Mutations in a minibinder against a Legionella putative SEC-C motif domain protein

The target was a putative SEC-C motif domain protein from Legionella.

Target sequence: MSLACPCGSQIPYLNCCGLYIEQSQDAPTPEKLMRSRYTAYTKSNIAYIKATMRGNPLVHFDEVEVKNWANESKWINLEIIDTYPEFQHQDCQFVEFIASFELNGLIKFLHEKSEFRKYQGKWFYTEALEPRQARKPTLSRNRPCPCGSSKKYKSCHGRRD

Starting binder sequence: MSDDGDDEKERRSREASRRAGERLLALLERPESADDLDDDVDEAFEELLRFVDPLIGMGFRALYGRRAARRDDGLEAMRAFTRKFLRDLD

Here is the predicted structure of the unmutated complex.
Amino acid sequence: MSLACPCGSQIPYLNCCGLYIEQSQDAPTPEKLMRSRYTAYTKSNIAYIKATMRGNPLVHFDEVEVKNWANESKWINLEIIDTYPEFQHQDCQFVEFIASFELNGLIKFLHEKSEFRKYQGKWFYTEALEPRQARKPTLSRNRPCPCGSSKKYKSCHGRRD
Amino acid sequence: MSDDGDDEKERRSREASRRAGERLLALLERPESADDLDDDVDEAFEELLRFVDPLIGMGFRALYGRRAARRDDGLEAMRAFTRKFLRDLD
């Protein structure tokens, strides 16, 4: 019985992010690491999130706070916008993504261009670049709501009440 | 060479995070509660959140950011978070 991976790849979890989260394989690319970190958030796997970061975000990482927020969020979707190689620093790459989730009945968007660096053959999340003119995805009101309810967006989280 | 550039970037980032924490803490310890102060607190809070786990940042924005100055426990939570943030750098 194979469930589709929460990261949106449409590959069964155990053959996708589960390789890195459950089977301790190293994610071979920053994109796959980003997908696995998102999936870990959907499962409140705080240890995996902590183990895959370095630098300021690790210095300031509070497991209790992150677990509480992860548990309170209903995860909707991950969209990978692009990946950017750093030609002069092959051990540094960027992933631009939009993650969406529901918190307190409101849909929230996290648009970030994240820096990943390779140390001793393993990729880590290291920094959020400032993406702050943050682009929200344009959600068609007639498409299915990203929350997975089977309702159209206009009749679910896109209601204008 | 690229290692030297990476080390310098990390040093600048750590210094920037310290300055962000110091700025926010200084604003939070002022005795005023004017509207302009609330805007400064919100701006400094957003700057500091660049340096933490993005889910933590989104959670704080959703629960406290726009309304931090309106609730006593919101300001105390921001003070406690900011003091811990600065301690973590030491």
């Amino acid at each position: 019985m194979s469930l589709a991976c929460p990261c949106g790849s449409q590959i069964p979890y155990l053959n996708c992010c589960g390789l890195y989260i459950e089977q301790s394989q190293d994610a071979p690319t920053p994109e796959k690491l980003m997908r696995s970190r998102y999936t870990a958030y959907t499962k409140s796997n705080i240890a995996y999130i902590k183990a895959t970061m370095r630098g300021n975000p690790l210095v300031h990482f509070d497991e209790v706070e992150v677990k509480n927020w992860a548990n309170e969020s209903k995860w909707i979707n991950l969209e990978i916008i692009d990946t950017y190689p750093e030609f002069q620093h092959q051990d540094c790459q960027f992933v631009e993504f939009i993650a969406s989730f529901e918190l307190n009945g409101l849909i929230k968007f996290l648009h970030e261009k994240s820096e990943f660096r390779k140390y001793q053959g393993k990729w880590f999340y290291t920094e959020a670049l400032e993406p702050r003119q943050a682009r929200k995805p344009t959600l068609s009101r007639n498409r299915p709501c990203p929350c997975g309810s089977s309702k159209k967006y206009k009749s679910c989280h896109g209601r204008r009440d | 060479m690229s290692d030297d550039g990476d080390d310098e970037k990390e040093r600048r980032s750590r210094e920037a995070s310290r300055r962000a924490g110091e700025r926010l803490l200084a604003l939070l310890e002022r005795p005023e509660s004017a509207d302009d102060l609330d805007d400064d607190v919100d701006e400094a809070f957003e700057e500091l959140l660049r340096f933490v786990d993005p889910l933590i940042g989104m959670g704080f924005r959703a629960l406290y950011g726009r309304r931090a100055a309106r609730r006593d426990d919101g300001l105390e939570a921001m003070r406690a978070f900011t003091r811990k943030f600065l301690r973590d750098l030491d």

All structures and binding effects described here, however plausible, were computed rather than measured.

(1) With p.Gly59Glu in helix 3 of the binder, the complex was predicted to form less readily. Gly59 had only grazed target Trp69 and Leu103, and the glutamate variant could not be placed reliably on the target. A charged side chain probably fitted poorly beside these hydrophobic residues. The starting design remained the parent sequence.

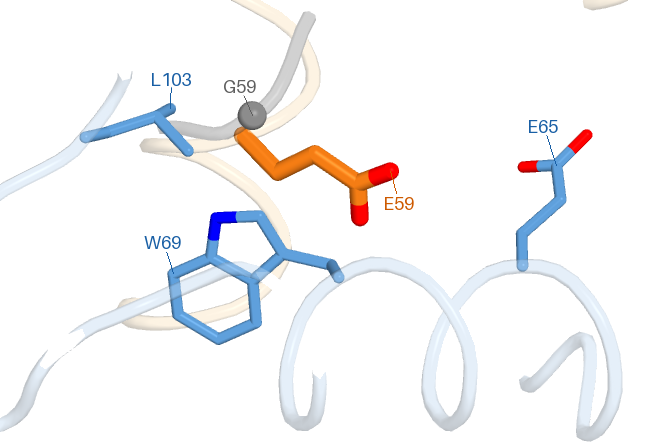
Binder mutation p.Gly59Glu with target Glu65, Trp69 and Leu103; in close-ups the old side chain is gray, the new one orange and target residues blue. The close-ups each come from a single predicted structure, whose polar contacts are dashed; the discussion ignores those that don't recur across predictions.

(2) The modelled binding of the p.Leu55Ala variant roughly paralleled that of the parent sequence. Leu55, in helix 3, had rested against target Tyr41 and Trp75, whereas alanine touched Tyr41 and Trp69. Binder Asp88 gained a hydrogen bond to target His60, and binder Pro54 left target Glu112. The aromatic patch apparently tolerated a smaller nonpolar residue, but the mutation was not kept.

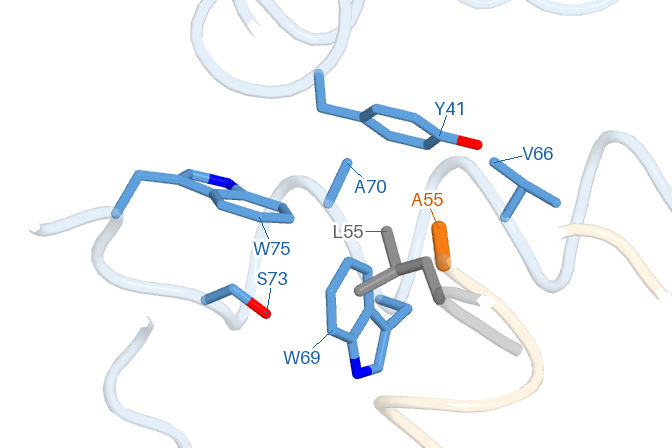
Binder mutation p.Leu55Ala with target Tyr41, Val66, Trp69, Ala70, Ser73 and Trp75.

(3) The p.Phe81Tyr variant was expected to bind more strongly than the parent sequence. Phe81, in helix 4, had no persistent target contact, while tyrosine lay against target Glu65, its hydroxyl perhaps suiting that polar surface. The binder shifted, bringing its Asp6, Glu10 and Phe51 to target Arg54, Val59 and His60, respectively, and giving up polar contacts with target Glu115 and Asn56. The benefit may therefore have arisen away from the mutated site. The mutation was carried forward.

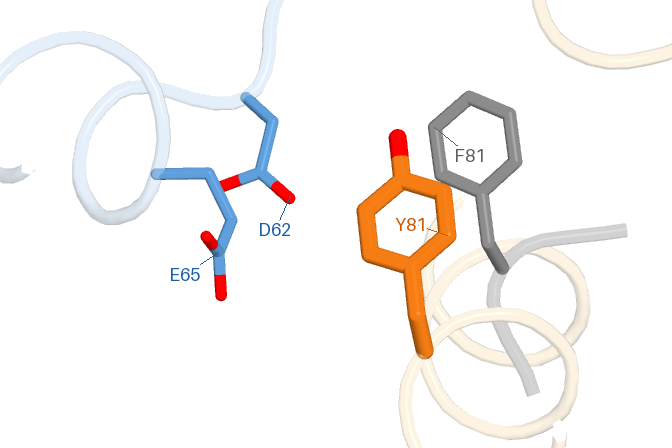
Binder mutation p.Phe81Tyr with target Asp62 and Glu65.

(4) When the binder underwent p.Phe51Tyr, its complex was predicted to form less readily. This helix 2 ring moved from target His60 to Asn56 as the binder shifted. Binder Lys9 gained salt bridges to target Glu115 and Glu127, but binder Asp6 and Tyr81 parted from target Arg54 and Glu65, respectively. The added hydroxyl may have been unwelcome at a site better served by a nonpolar ring. Phe51 was retained.

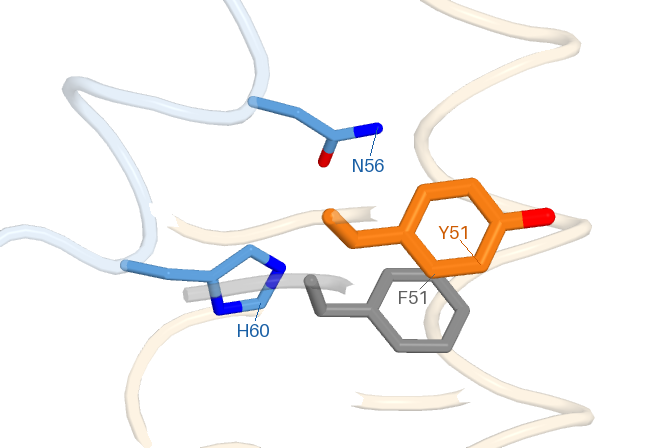
Binder mutation p.Phe51Tyr with target Asn56 and His60.

(5) The p.Leu63Arg variant outperformed the parent sequence in computed binding. Both side chains reached from helix 3 to target Trp69. The binder moved, restoring the salt bridge from its Lys9 to target Glu115 and separating its Tyr81 from target Glu65. Arginine can lie along an aromatic ring while presenting a positive charge, which plausibly suited the acidic target residues near Trp69. The mutation joined the parent sequence.

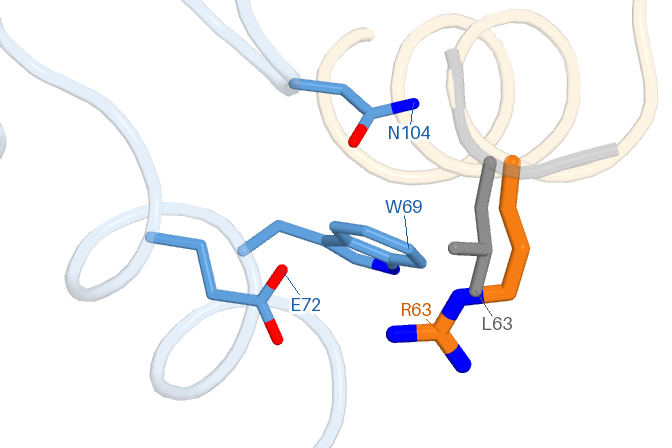
Binder mutation p.Leu63Arg with target Trp69, Glu72 and Asn104.

(6) The p.Arg50Glu variant was expected to show far weaker binding than the parent sequence. Arg50, in helix 2, had made only marginal contact with target Glu130, yet its replacement left no dependable model of the complex. Charges act beyond touching distance, so the reversal probably turned attraction to this acidic stretch into repulsion. Arg50 was kept.

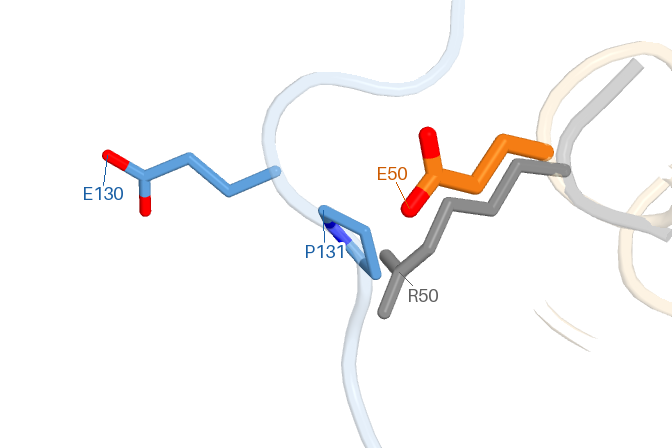
Binder mutation p.Arg50Glu with target Glu130 and Pro131.

(7) With p.Ser13Leu in helix 1, the complex was predicted to form far less readily. Ser13 had hydrogen-bonded to target Asn56, and the variant found no well-defined position on the target. Leucine lacks a hydroxyl and is much bulkier, so lost bonding, crowding or both could have been responsible. The parent sequence was unchanged.

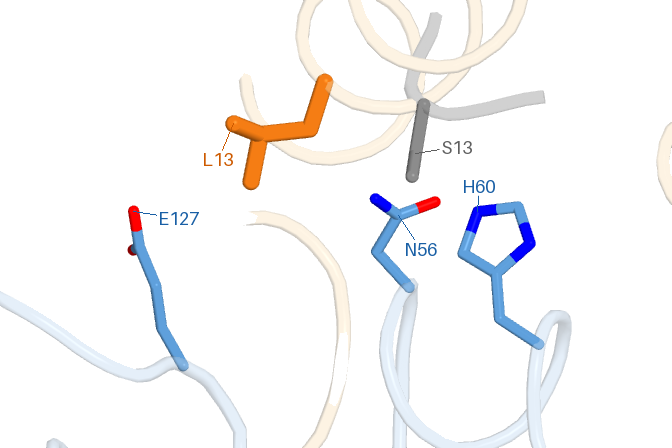
Binder mutation p.Ser13Leu with target Asn56, His60 and Glu127.

(8) In modelled binding, the p.Asp53Gly variant greatly underperformed the parent sequence. From the loop before helix 3, Asp53 had hydrogen-bonded to target Tyr41 and nestled against both Tyr41 and Val66. With glycine, the binding arrangement became uncertain. Removing the side chain presumably cost these contacts and may also have loosened the loop. The mutation was discarded.

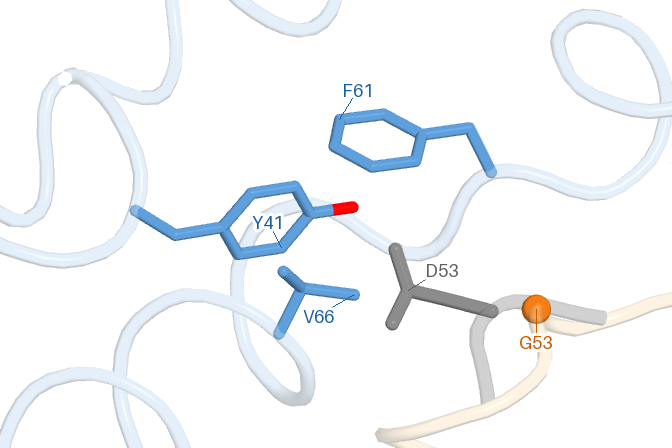
Binder mutation p.Asp53Gly, with the variant overlaid on the earlier design's pose, beside target Tyr41, Phe61 and Val66.

(9) Stronger binding than that of the parent sequence was expected for the p.Asp6Leu variant. This helix 1 position touched target Tyr119 both before and after the change, and nonpolar leucine was probably a better partner for the ring than a carboxylate. The gain came despite the loss of a backbone hydrogen bond between binder Ala62 and target Asn104 and a salt bridge between binder Lys84 and target Asp62. Leu6 was carried forward.

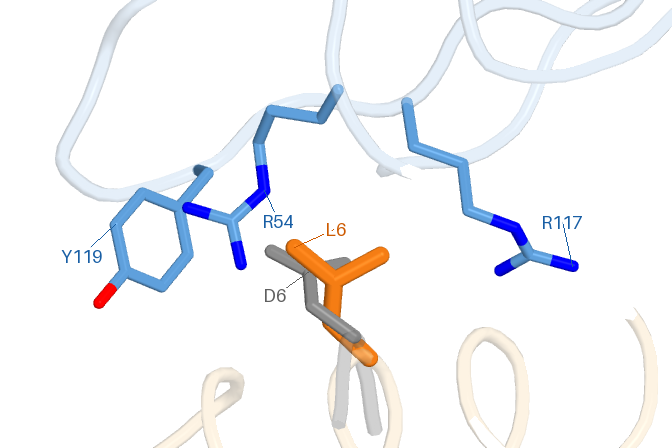
Binder mutation p.Asp6Leu, with the old binder overlaid on the new pose, beside target Arg54, Arg117 and Tyr119.

(10) When p.Phe51Tyr was applied to the updated parent sequence, the complex was predicted to form less readily. Here either ring lay against target Asn56. Binder Pro54 gained contact with target Glu112 and Tyr125, and binder Lys84 paired with target Asp62, while binder Ala62 left target Trp69. These exchanges did not clearly explain the result, but phenylalanine was preferred in both backgrounds and stayed.

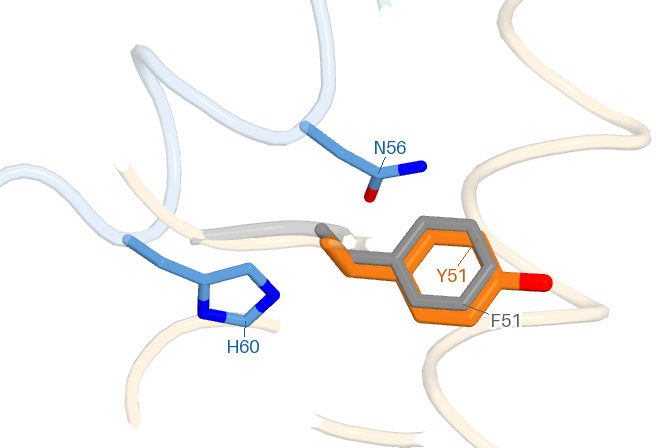
Binder mutation p.Phe51Tyr with target Asn56 and His60.

(11) The predicted binding of the p.Phe51His variant fell far short of that of the parent sequence. Histidine hydrogen-bonded to target Asn56 where phenylalanine had packed against it. Meanwhile, binder Ser17 lost its own bond to that residue, and binder Ala62 lost contact with target Trp69. The new hydrogen bond apparently could not replace the larger, nonpolar ring, and the mutation was dropped.

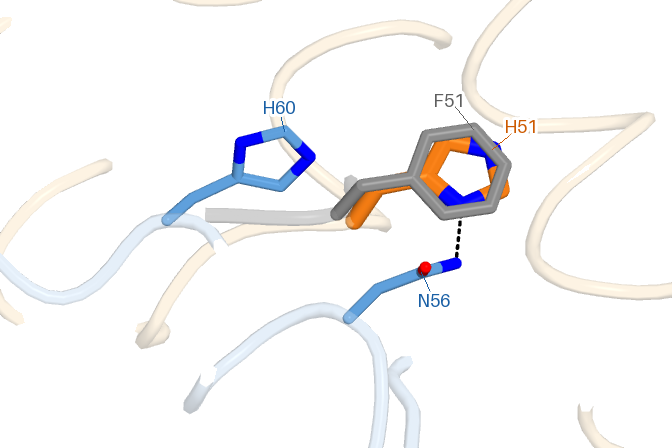
Binder mutation p.Phe51His with target Asn56 and His60.

(12) The p.Val52Gly variant was expected to bind far more weakly than the parent sequence. Val52, in the binder loop, had leaned on target His60, whereas glycine made no lasting contact. Binder Arg50 gained a salt bridge to target Glu130, but binder Arg63 lost one to target Glu65, and binder Ala62 left target Trp69. Valine probably both supplied packing and steadied the loop leading into helix 3. It was retained.

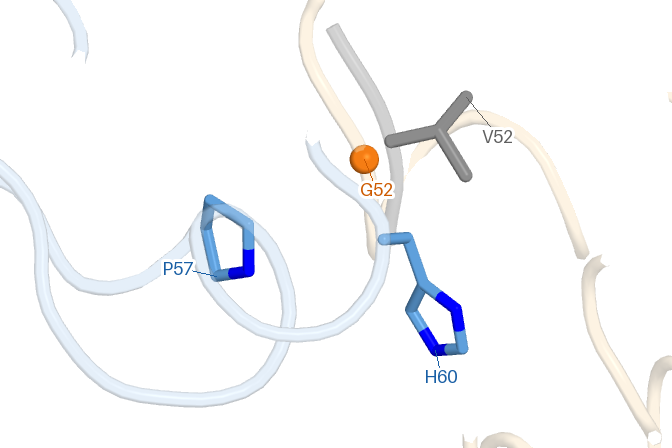
Binder mutation p.Val52Gly with target Pro57 and His60.

(13) With p.Phe51Ser, the binder was predicted to form its complex far less readily. Phe51 had covered part of target Asn56, and the serine variant yielded no trustworthy placement. Together with the tyrosine and histidine results, this suggested that the position needed both bulk and nonpolar character. The parent sequence stood.

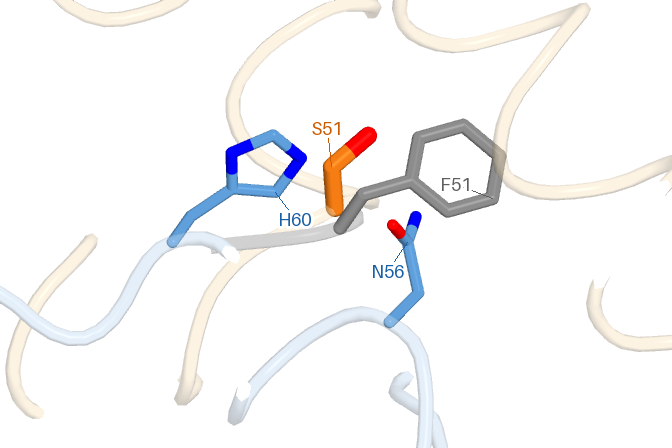
Binder mutation p.Phe51Ser with target Asn56 and His60.

(14) The p.Leu55Glu variant underperformed the parent sequence by a wide margin in computed binding. Leu55 had sat among target Tyr41, Trp69, Ala70 and Trp75, and no convincing complex emerged with glutamate. Because alanine had been tolerated in an earlier background, the likelier cause was burial of a charge in this hydrophobic patch rather than loss of leucine's shape. Leu55 was kept.

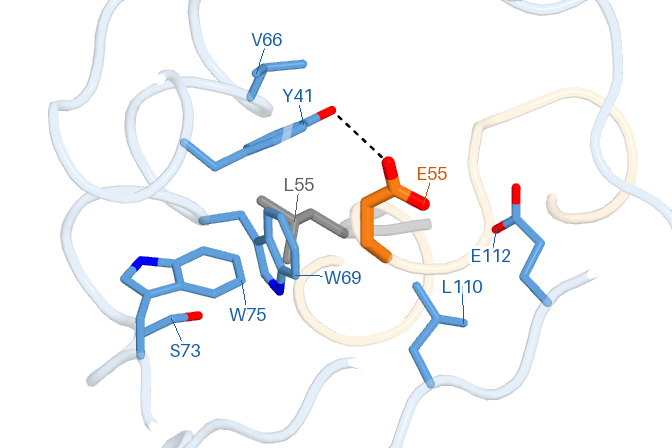
Binder mutation p.Leu55Glu with target Tyr41, Val66, Trp69, Ser73, Trp75, Leu110 and Glu112.

(15) Far weaker binding than that of the parent sequence was expected for the p.Phe85Met variant. Both residues met target His60 from helix 4, but the binder shifted. Its Asp53 gained a salt bridge to target Arg37 while losing packing against Tyr41, and its Ser17 lost the hydrogen bond to target Asn56. A rigid ring may have held the binder's orientation better than flexible methionine. The mutation was not adopted.

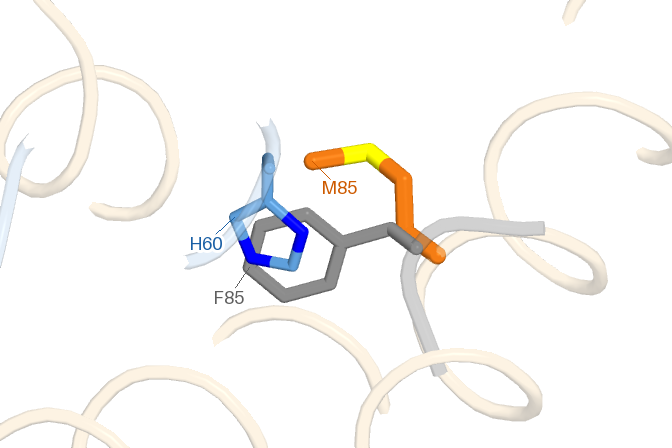
Binder mutation p.Phe85Met, with the old binder overlaid on the new pose, beside target His60.

(16) After p.Asp53Tyr, the complex was predicted to form far less readily. Tyrosine kept the loop's contacts with target Tyr41 and Val66, added a hydrogen bond to Arg37 and reached Met53 and Phe61. However, the binder moved, breaking the salt bridge from its Glu10 to target Arg54 and the hydrogen bonds from its Ser13 and Ser17 to target Asn56. The larger residue seemed to gain local contacts at the expense of helix 1. Asp53 remained.

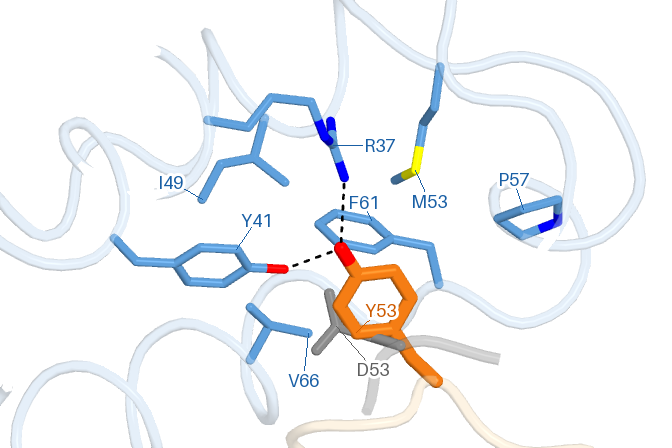
Binder mutation p.Asp53Tyr with target Arg37, Tyr41, Ile49, Met53, Pro57, Phe61 and Val66.

(17) The modelled binding of the p.Ser17Ala variant surpassed that of the parent sequence. Ser17 had hydrogen-bonded to target Asn56, which alanine only brushed, and binder Leu55 gained contact with target Val66. Alanine favors helices and has no hydroxyl to strip of water, so it may have stabilized helix 1 or eased its burial enough to outweigh the lost bond. The mutation was carried forward.

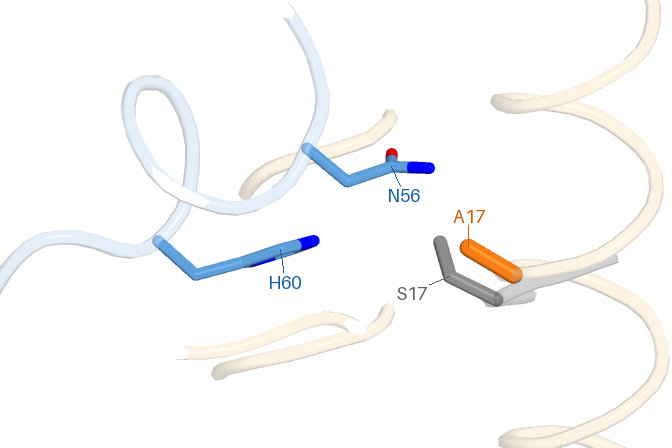
Binder mutation p.Ser17Ala with target Asn56 and His60.

(18) The p.Glu10Lys variant was expected to show much weaker binding than the parent sequence. Glu10, in helix 1, had formed a salt bridge with target Arg54 and a hydrogen bond with target Tyr119. The lysine variant could not be positioned with confidence, probably because it set a positive charge against that arginine. Glu10 was retained.

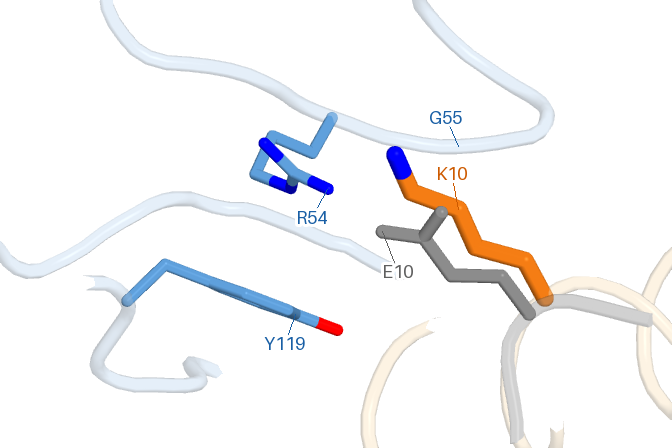
Binder mutation p.Glu10Lys, with the variant overlaid on the earlier design's pose, beside target Arg54, Gly55 and Tyr119.

The best design combined p.Asp6Leu, p.Ser17Ala, p.Leu63Arg and p.Phe81Tyr. Its predicted binding was far better than that of the starting design, and its interface was modelled with confidence.

Final binder sequence: MSDDGLDEKERRSREAARRAGERLLALLERPESADDLDDDVDEAFEELLRFVDPLIGMGFRARYGRRAARRDDGLEAMRAYTRKFLRDLD

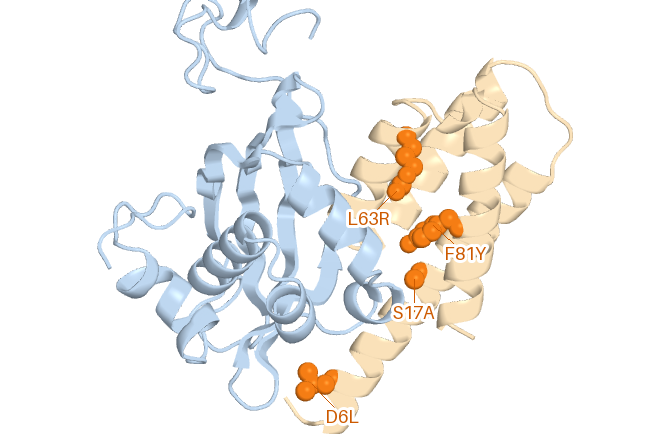
The whole final complex, with the target pale blue, the binder pale orange and side chains that differ from the start as orange spheres.

In helix 1 of the binder, the predictions favored leucine at position 6 against target Tyr119 and an acid at position 10 opposite target Arg54. Near target Asn56 they favored small residues, with a hydrogen-bonding serine at binder position 13 and alanine at 17. In helix 2 and the following loop, they favored positive Arg50, which finally paired with target Glu127, along with nonpolar Phe51 and Val52 against target Asn56 and His60, and compact Asp53 bonded to target Tyr41.

In helix 3, the predictions favored a nonpolar residue at position 55 for the target's aromatic patch, glycine over glutamate at 59, and arginine at 63, which in the final model lay on target Trp69 and bridged to Glu65. Helix 4 did better with Phe85 against target His60 and with Tyr81, although that tyrosine had no steady contact in the final complex. The predictions disfavored charge reversal at binder positions 10 and 50, acids at 55 and 59, glycine at 52 and 53, bulky residues at 13 and 53, and more polar replacements for Phe51.